# Tuning a minibinder against a toprim domain-containing protein

The starting design is a helical minibinder of 79 residues, set against a toprim domain-containing protein from Sphingobacteriaceae. Every structure and binding outcome here is a computer prediction, not a measurement.

Target sequence: MKVIIAEKPSVGREIAKVFGATTKHDGYMEGEGYTFTWAFGHLLQLAAPQEYGYHGWSVQNLPMLPPKFKLCLRKKDGKDDPGARKQLDIIRKLFDEATEIIVATDAGREGELIFRYIYYFLKCKKPFK

Starting binder: GRATLRRFAEGVRRLNAAPDIVKRELRREGLAISIRIYLAAEGRKSRASLERVRRELTKIVAAVEDPDLRDDLLDTARQ

Here is the predicted structure of the unmutated complex.
Amino acid sequence: MKVIIAEKPSVGREIAKVFGATTKHDGYMEGEGYTFTWAFGHLLQLAAPQEYGYHGWSVQNLPMLPPKFKLCLRKKDGKDDPGARKQLDIIRKLFDEATEIIVATDAGREGELIFRYIYYFLKCKKPFK
Amino acid sequence: GRATLRRFAEGVRRLNAAPDIVKRELRREGLAISIRIYLAAEGRKSRASLERVRRELTKIVAAVEDPDLRDDLLDTARQ
């Protein structure tokens, strides 16, 4: 099963219609052997410095370049955005079932990072193009 | 200090050596945050100290190979 991922729902739904994939589900559409899902722009963001043990800043500790950076769900009102969590869970399941991922995010760095943050966070190993 | 500026230069080398777009972006973000903190600390000392460090960080950031990442970090240093 091939999974196509777009940067936002309107783009994902539009591409799905062009391919004749008209079966609607929560967070994705399917048909004609394709599954179309989407992000909402960035679902993930860089974890706050405290997540790496940086408490109180001293010039002597700069630059902040820990050996491992962490991504976390984007925040809404100081808490994990529940919409981002829900959509990320949907994408995780679809990526687990996929044989191949087709990246349909907008061209350029921002679009690539929207996908690559998800791929990295989920530890996905599926081939993509 | 000079030791701090050396560590920033090493950070730029690590950014340039990053194997993929996610690791490069995460290192860019860490450097950007660090530049803001350093300039704020130097600005609390004096305007002359701030401008000296800004000039040195600008030189260091100019060695970033990816032009989009370089431009973002230069904009950060100018703040």

The binder's helix 2 makes most of the contact. Its early turns lie against the target's helical surface from Arg109 to Tyr120, and its later turns follow a mostly looped stretch from Trp57 to Phe69. Helix 1 meets that stretch too, while helix 4 reaches target Arg109.

Each variant carries one or more swaps in the binder and is compared with the template, the best design up to that point.

## p.Asp68Glu

Binder Asp68, in helix 4, has no lasting contact with the target. Does the glutamate variant retain less affinity than the starting design?

Prediction: No, it holds more, and it becomes the template.

Glu68 just grazes target Arg109. Its extra methylene may bring the negative charge nearer that arginine, though so light a contact is thin evidence.

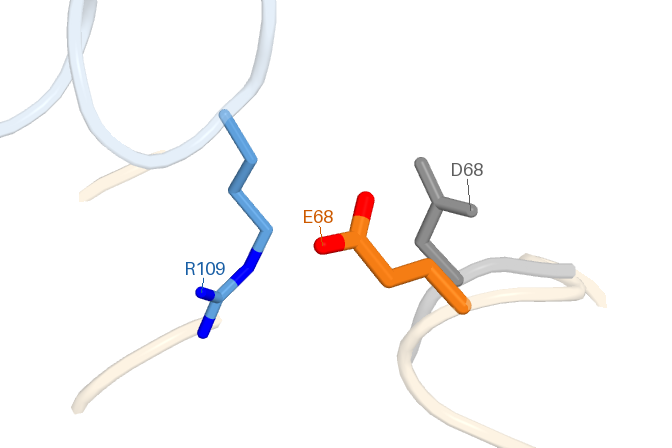
p.Asp68Glu beside target Arg109, with the old side chain gray, the new one orange and target residues blue. Only one of the repeated predictions is pictured each time, with dashes for its possible hydrogen bonds; a bond that most other predictions lack is treated as absent in the text.

## p.Tyr38Met

Binder Tyr38, in helix 2, rests against target Val59 and Leu62. What does methionine here do to affinity?

Prediction: It lowers it, so Tyr38 stays.

Met38 keeps Leu62 but loses Val59, and new contacts elsewhere do not compensate. A broad ring probably covers this hydrophobic pair better than a slim, flexible chain.

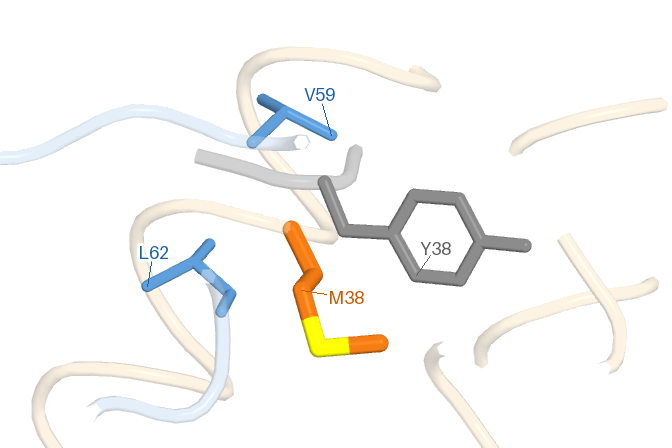
p.Tyr38Met with target Val59 and Leu62.

## p.Lys23Glu/p.Glu29Pro/p.Ile37Arg

In binder helix 2, Lys23 has no steady partner, Glu29 brushes target Leu46, and Ile37 sits against target Trp57 and Leu62. Do these swaps together weaken binding?

Prediction: Yes, severely, and none is kept.

The binder shifts position. Glu23 hydrogen-bonds to target Tyr120 and Pro29 meets Leu46, but Arg37 loses Leu62, and other binder residues let go of Pro63 and Arg109. A proline within a helix and a charge on a hydrophobic patch are both plausible causes.

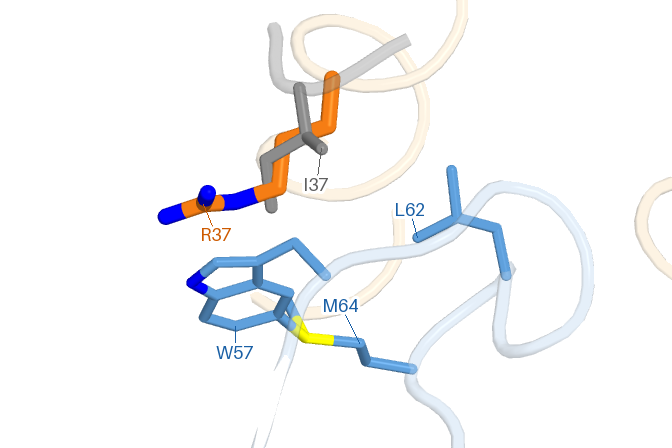
p.Ile37Arg with target Trp57, Leu62 and Met64.

## p.Gly30Pro

Binder Gly30, in helix 2, only skims target Met64 and Leu65. What is the verdict on proline?

Prediction: Detrimental, and the template stands.

Pro30 lies against target Leu46, Leu65 and Phe69, so added contact is not enough. Proline lacks the backbone hydrogen that helical bonding needs, and it may strain the binder's main interface helix.

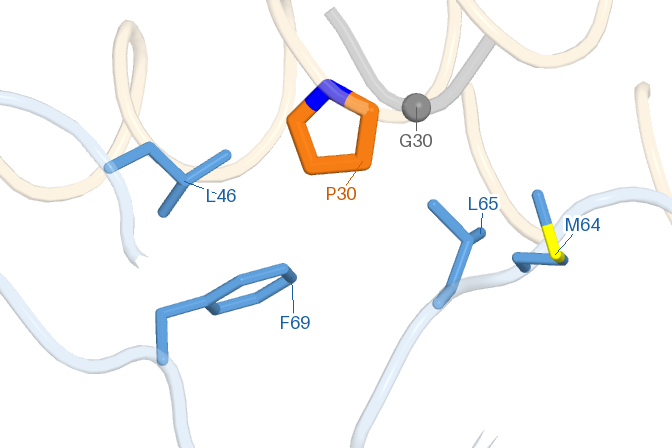
p.Gly30Pro with target Leu46, Met64, Leu65 and Phe69.

## p.Gly11Glu/p.Ser34Trp/p.Ile37Val

Gly11, in binder helix 1, grazes target Leu65. In helix 2, Ser34 touches target Pro63 and hydrogen-bonds to the Met64 backbone, while Ile37 meets Trp57 and Leu62. Which direction does affinity move?

Prediction: Steeply downward, so the set is dropped.

Glu11 reaches target Leu65 and Val37 adds Ser58. Trp34 lies on Leu62 and Pro63 without serine's hydrogen bond, and binder Phe8 loses both of those residues. The bulky tryptophan may crowd Phe8 out, although no swap is tested alone.

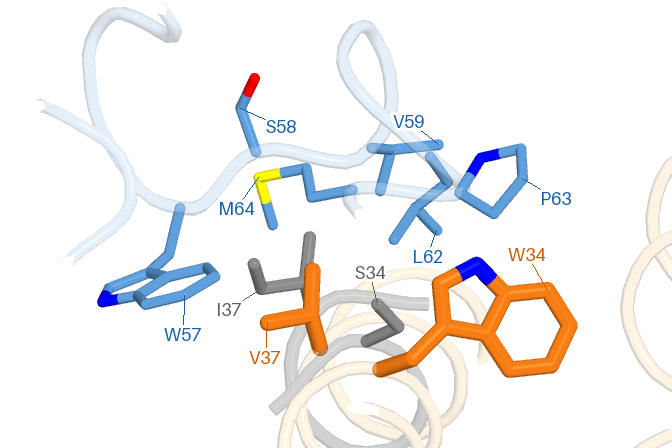
p.Ile37Val and p.Ser34Trp with target Trp57, Ser58, Val59, Leu62, Pro63 and Met64.

## p.Thr4Leu/p.Ile21Trp/p.Leu26Phe

Thr4, in binder helix 1, touches target Val59. In helix 2, Ile21 nestles among target Arg109, Glu112, Leu113 and Arg116, and Leu26 meets Phe69. Does this variant retain less affinity than the template?

Prediction: Yes, far less, and it is discarded.

No reliable bound arrangement emerges, so there are no contacts to read. Enlarging these side chains together may overfill the interface.

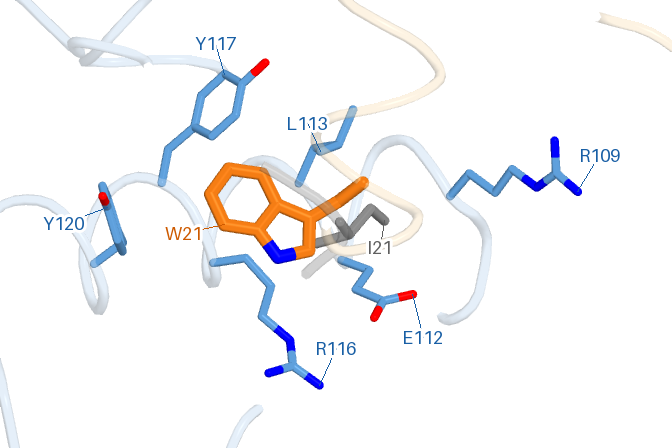
p.Ile21Trp with target Arg109, Glu112, Leu113, Arg116, Tyr117 and Tyr120.

## p.Leu26Met

Binder Leu26, in helix 2, leans on target Phe69. What does methionine alone do to affinity?

Prediction: It raises it, and Met26 joins the template.

Met26 keeps Phe69 and extends to target Leu46, Leu71 and Tyr120. A long, unbranched chain seems able to thread into a hydrophobic pocket that leucine only partly fills.

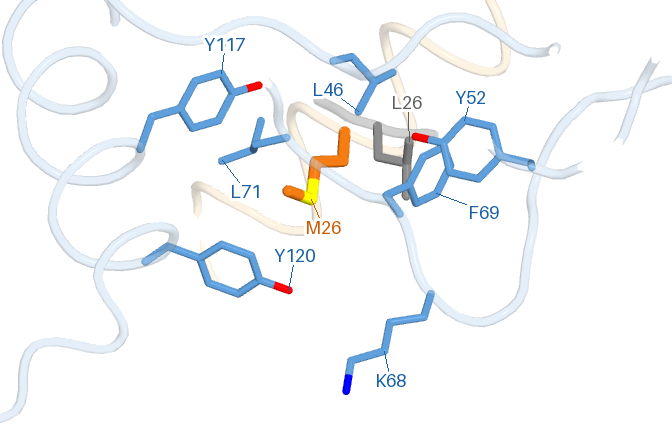
p.Leu26Met with target residues including Leu46, Phe69, Leu71 and Tyr120.

## p.Leu31Val

Binder Leu31, in helix 2, covers target Pro63 and Leu65. Does shortening it to valine weaken binding?

Prediction: No, binding looks unaffected, and the template keeps leucine.

Val31 holds Leu65 but loses Pro63, while binder Arg27 settles against Leu65. Either that offsets the loss, or this particular Pro63 contact matters little.

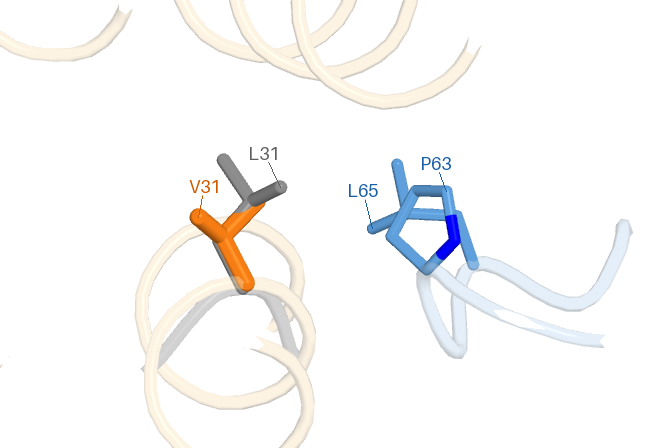
p.Leu31Val with target Pro63 and Leu65.

## p.Arg7Asp/p.Ile21Tyr/p.Met26Ser

Arg7, in binder helix 1, hydrogen-bonds to the target backbone at Val59, Gln60 and Leu62. In helix 2, Ile21 meets target Arg109, Glu112, Leu113 and Arg116, and Met26 occupies its pocket. What is the verdict on replacing all three?

Prediction: Strongly detrimental, so nothing carries forward.

Asp7 merely brushes target Leu62 and Pro63, as aspartate cannot replace arginine's hydrogen-bond donors. Tyr21 loses Arg109, and Ser26 falls short of Leu71 and Tyr120. Any of these losses could contribute.

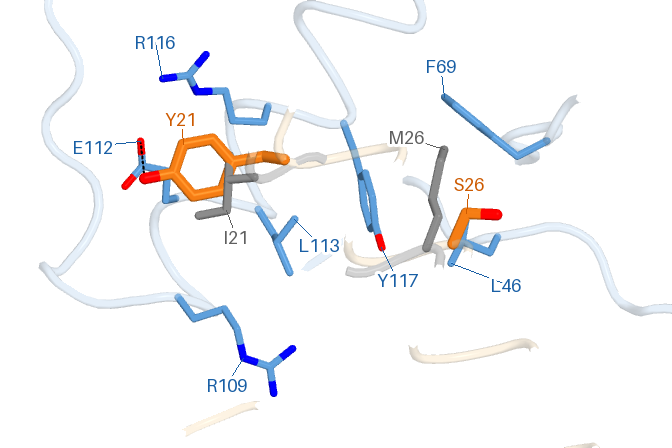
p.Ile21Tyr and p.Met26Ser with target Leu46, Phe69, Arg109, Glu112, Leu113, Arg116 and Tyr117.

## p.Arg27His/p.Ile33Gln/p.Ala41Leu

These helix 2 residues of the binder touch the target only lightly: Arg27 at Leu65 and Phe69, Ile33 at Met64, and Ala41 at Val59. Which direction does affinity move?

Prediction: Upward, and all three swaps enter the template.

His27 rests on target Phe69, Gln33 grazes Pro49, and Leu41 spreads across Trp57, Ser58 and Val59. Binder Thr4 and Arg14 also gain hydrogen bonds to the target backbone. Wider hydrophobic coverage by Leu41 is an attractive explanation, but the credit belongs to the set.

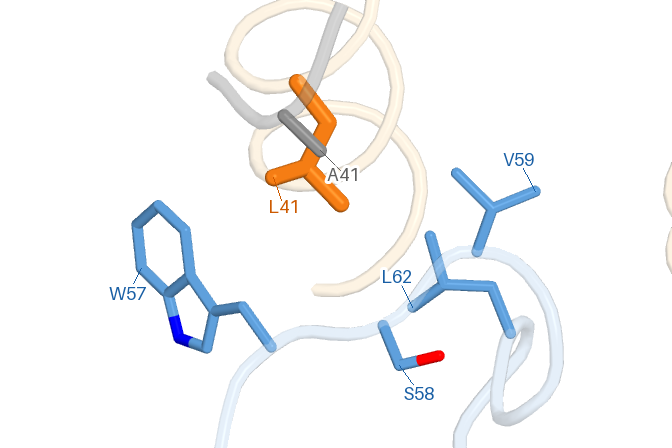
p.Ala41Leu with target Trp57, Ser58, Val59 and Leu62.

## p.Phe8His

Binder Phe8, in helix 1, lies over target Leu62 and Pro63. Does the histidine variant retain less affinity than the template?

Prediction: Yes, it retains less, so Phe8 remains.

His8 touches the same residues, while binder Arg7 loses its bond to target Val59. A smaller, more polar ring is probably a poorer partner for this nonpolar surface.

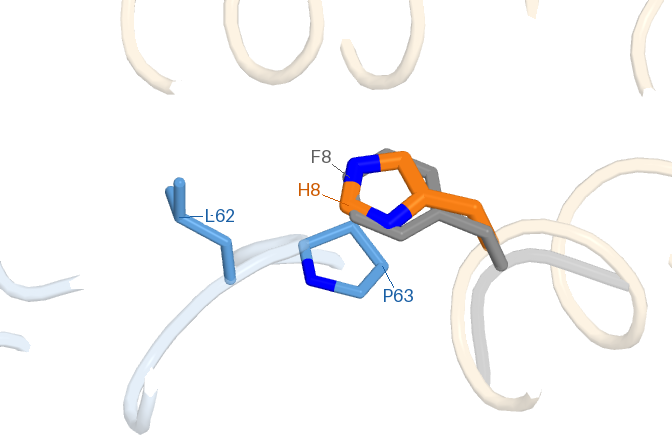
p.Phe8His with target Leu62 and Pro63.

## p.Gln33Thr

Binder Gln33, in helix 2, makes glancing contact with target Pro49. What does threonine do to affinity?

Prediction: Nothing meaningful; affinity holds steady and Gln33 is retained.

Thr33 skims target Met64 instead. Trading one faint contact for another suggests that this position contributes little.

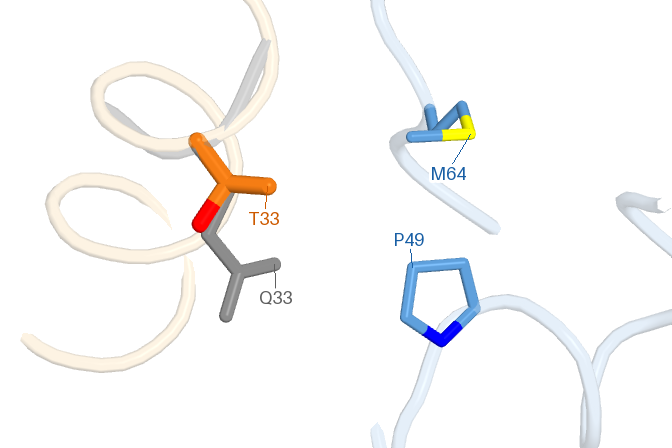
p.Gln33Thr with target Pro49 and Met64.

## p.Phe8Ile

Binder Phe8 spans target Leu62 and Pro63 from helix 1. Does isoleucine in its place weaken binding?

Prediction: Yes, by a wide margin, and the swap is rejected.

Ile8 reaches Pro63 but not Leu62, and binder Arg7 again loses its bond to Val59. Since histidine costs less, the site appears to need the reach of a flat ring as well as hydrophobicity.

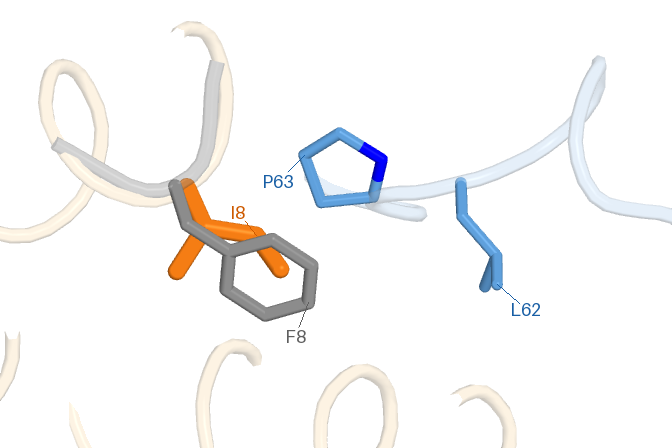
p.Phe8Ile with target Leu62 and Pro63.

## p.Arg14Asn

Binder Arg14, in helix 1, hydrogen-bonds to the backbone of target Leu65 and Pro66. What is the verdict on asparagine?

Prediction: Neutral, and the template is unchanged.

Asn14 has no lasting target contact, and the bond from binder Arg7 to Val59 disappears as well. These bonds seem dispensable, perhaps because water can replace them. That also makes the lost Val59 bond an unlikely sole explanation for the Phe8 results.

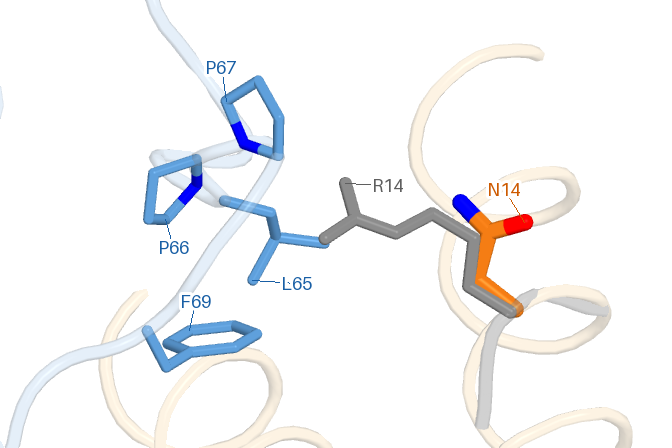
p.Arg14Asn with target Leu65, Pro66, Pro67 and Phe69.

## p.Lys23Asp

Binder Lys23, in helix 2, now rests against target Tyr120. Which direction does affinity move with aspartate?

Prediction: Nowhere; it stays put, and so does Lys23.

Asp23 hydrogen-bonds to Tyr120, and binder Asp20 forms a salt bridge with target Arg116. The cost of stripping water from these charged groups may cancel what they gain.

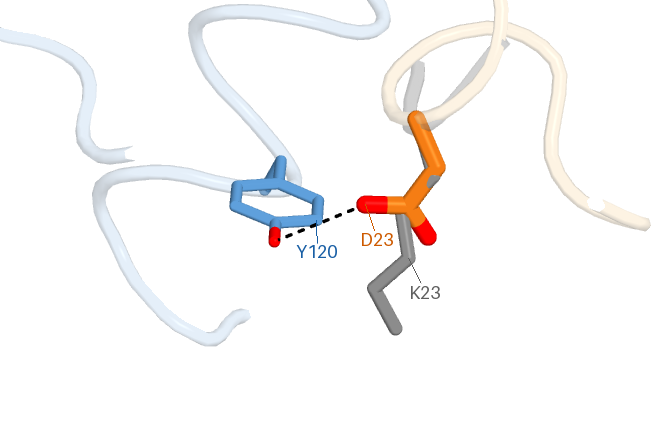
p.Lys23Asp with target Tyr120.

## p.Ser34Ala

Binder Ser34, in helix 2, touches target Pro63 and hydrogen-bonds to the Met64 backbone. Does the alanine variant retain less affinity than the template?

Prediction: Yes, it retains less, and serine is kept.

Ala34 preserves the Pro63 contact but has no hydroxyl for the bond. Binder Leu41 also loses target Trp57, and Arg7 its bond to Val59. Serine likely helps hold the helix in register with the loop, a bond that the Trp34 variant also lacks.

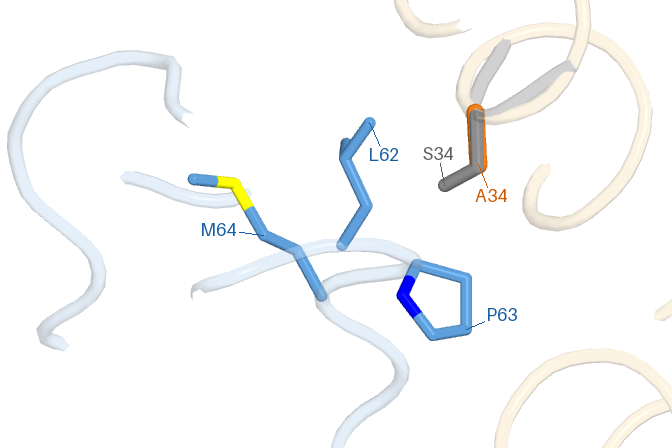
p.Ser34Ala with target Leu62, Pro63 and Met64.

## The resulting design

The best design carries p.Leu26Met/p.Arg27His/p.Ile33Gln/p.Ala41Leu/p.Asp68Glu. It is predicted to bind far better than the start, with a confidently modelled interface.

Final binder: GRATLRRFAEGVRRLNAAPDIVKREMHREGLAQSIRIYLALEGRKSRASLERVRRELTKIVAAVEDPELRDDLLDTARQ

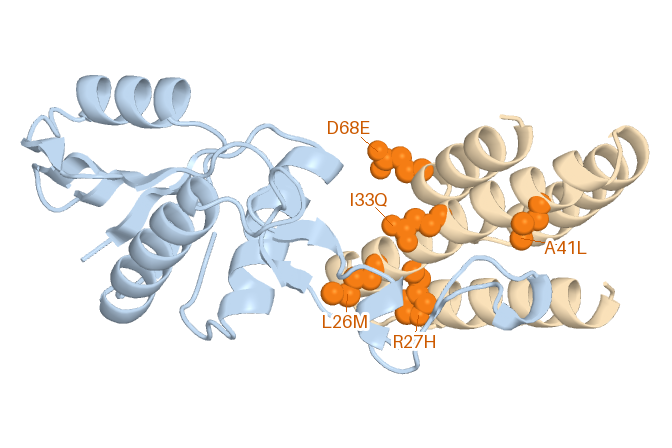
The whole final complex, with the target pale blue, the binder pale orange and side chains that differ from the start as orange spheres.

## What this target wants

The predictions favor close hydrophobic coverage of the target from Trp57 to Pro63. That means phenylalanine at binder position 8 and tyrosine at 38, with Ile37 and Leu41 alongside, though the last two are never varied alone. They also favor a small hydrogen-bonding side chain at 34 for the target's Met64 backbone, and flexible methionine at 26 for the pocket of Leu46, Phe69, Leu71 and Tyr120.

Near target Arg109, glutamate is preferred to aspartate at binder position 68. Binder Glu25 forms a modelled salt bridge with that arginine, Ile21 and Val22 cover the neighboring helical surface, and Arg7 grips the target backbone around Gln60, but their individual worth is untested. Binder positions 14, 23, 31 and 33 tolerate the single swaps tried.

The predictions argue against proline within helix 2, against replacing the rings at 8 and 38, and against enlarging several interface residues at once. An extra contact or hydrogen bond does not by itself ensure higher predicted affinity.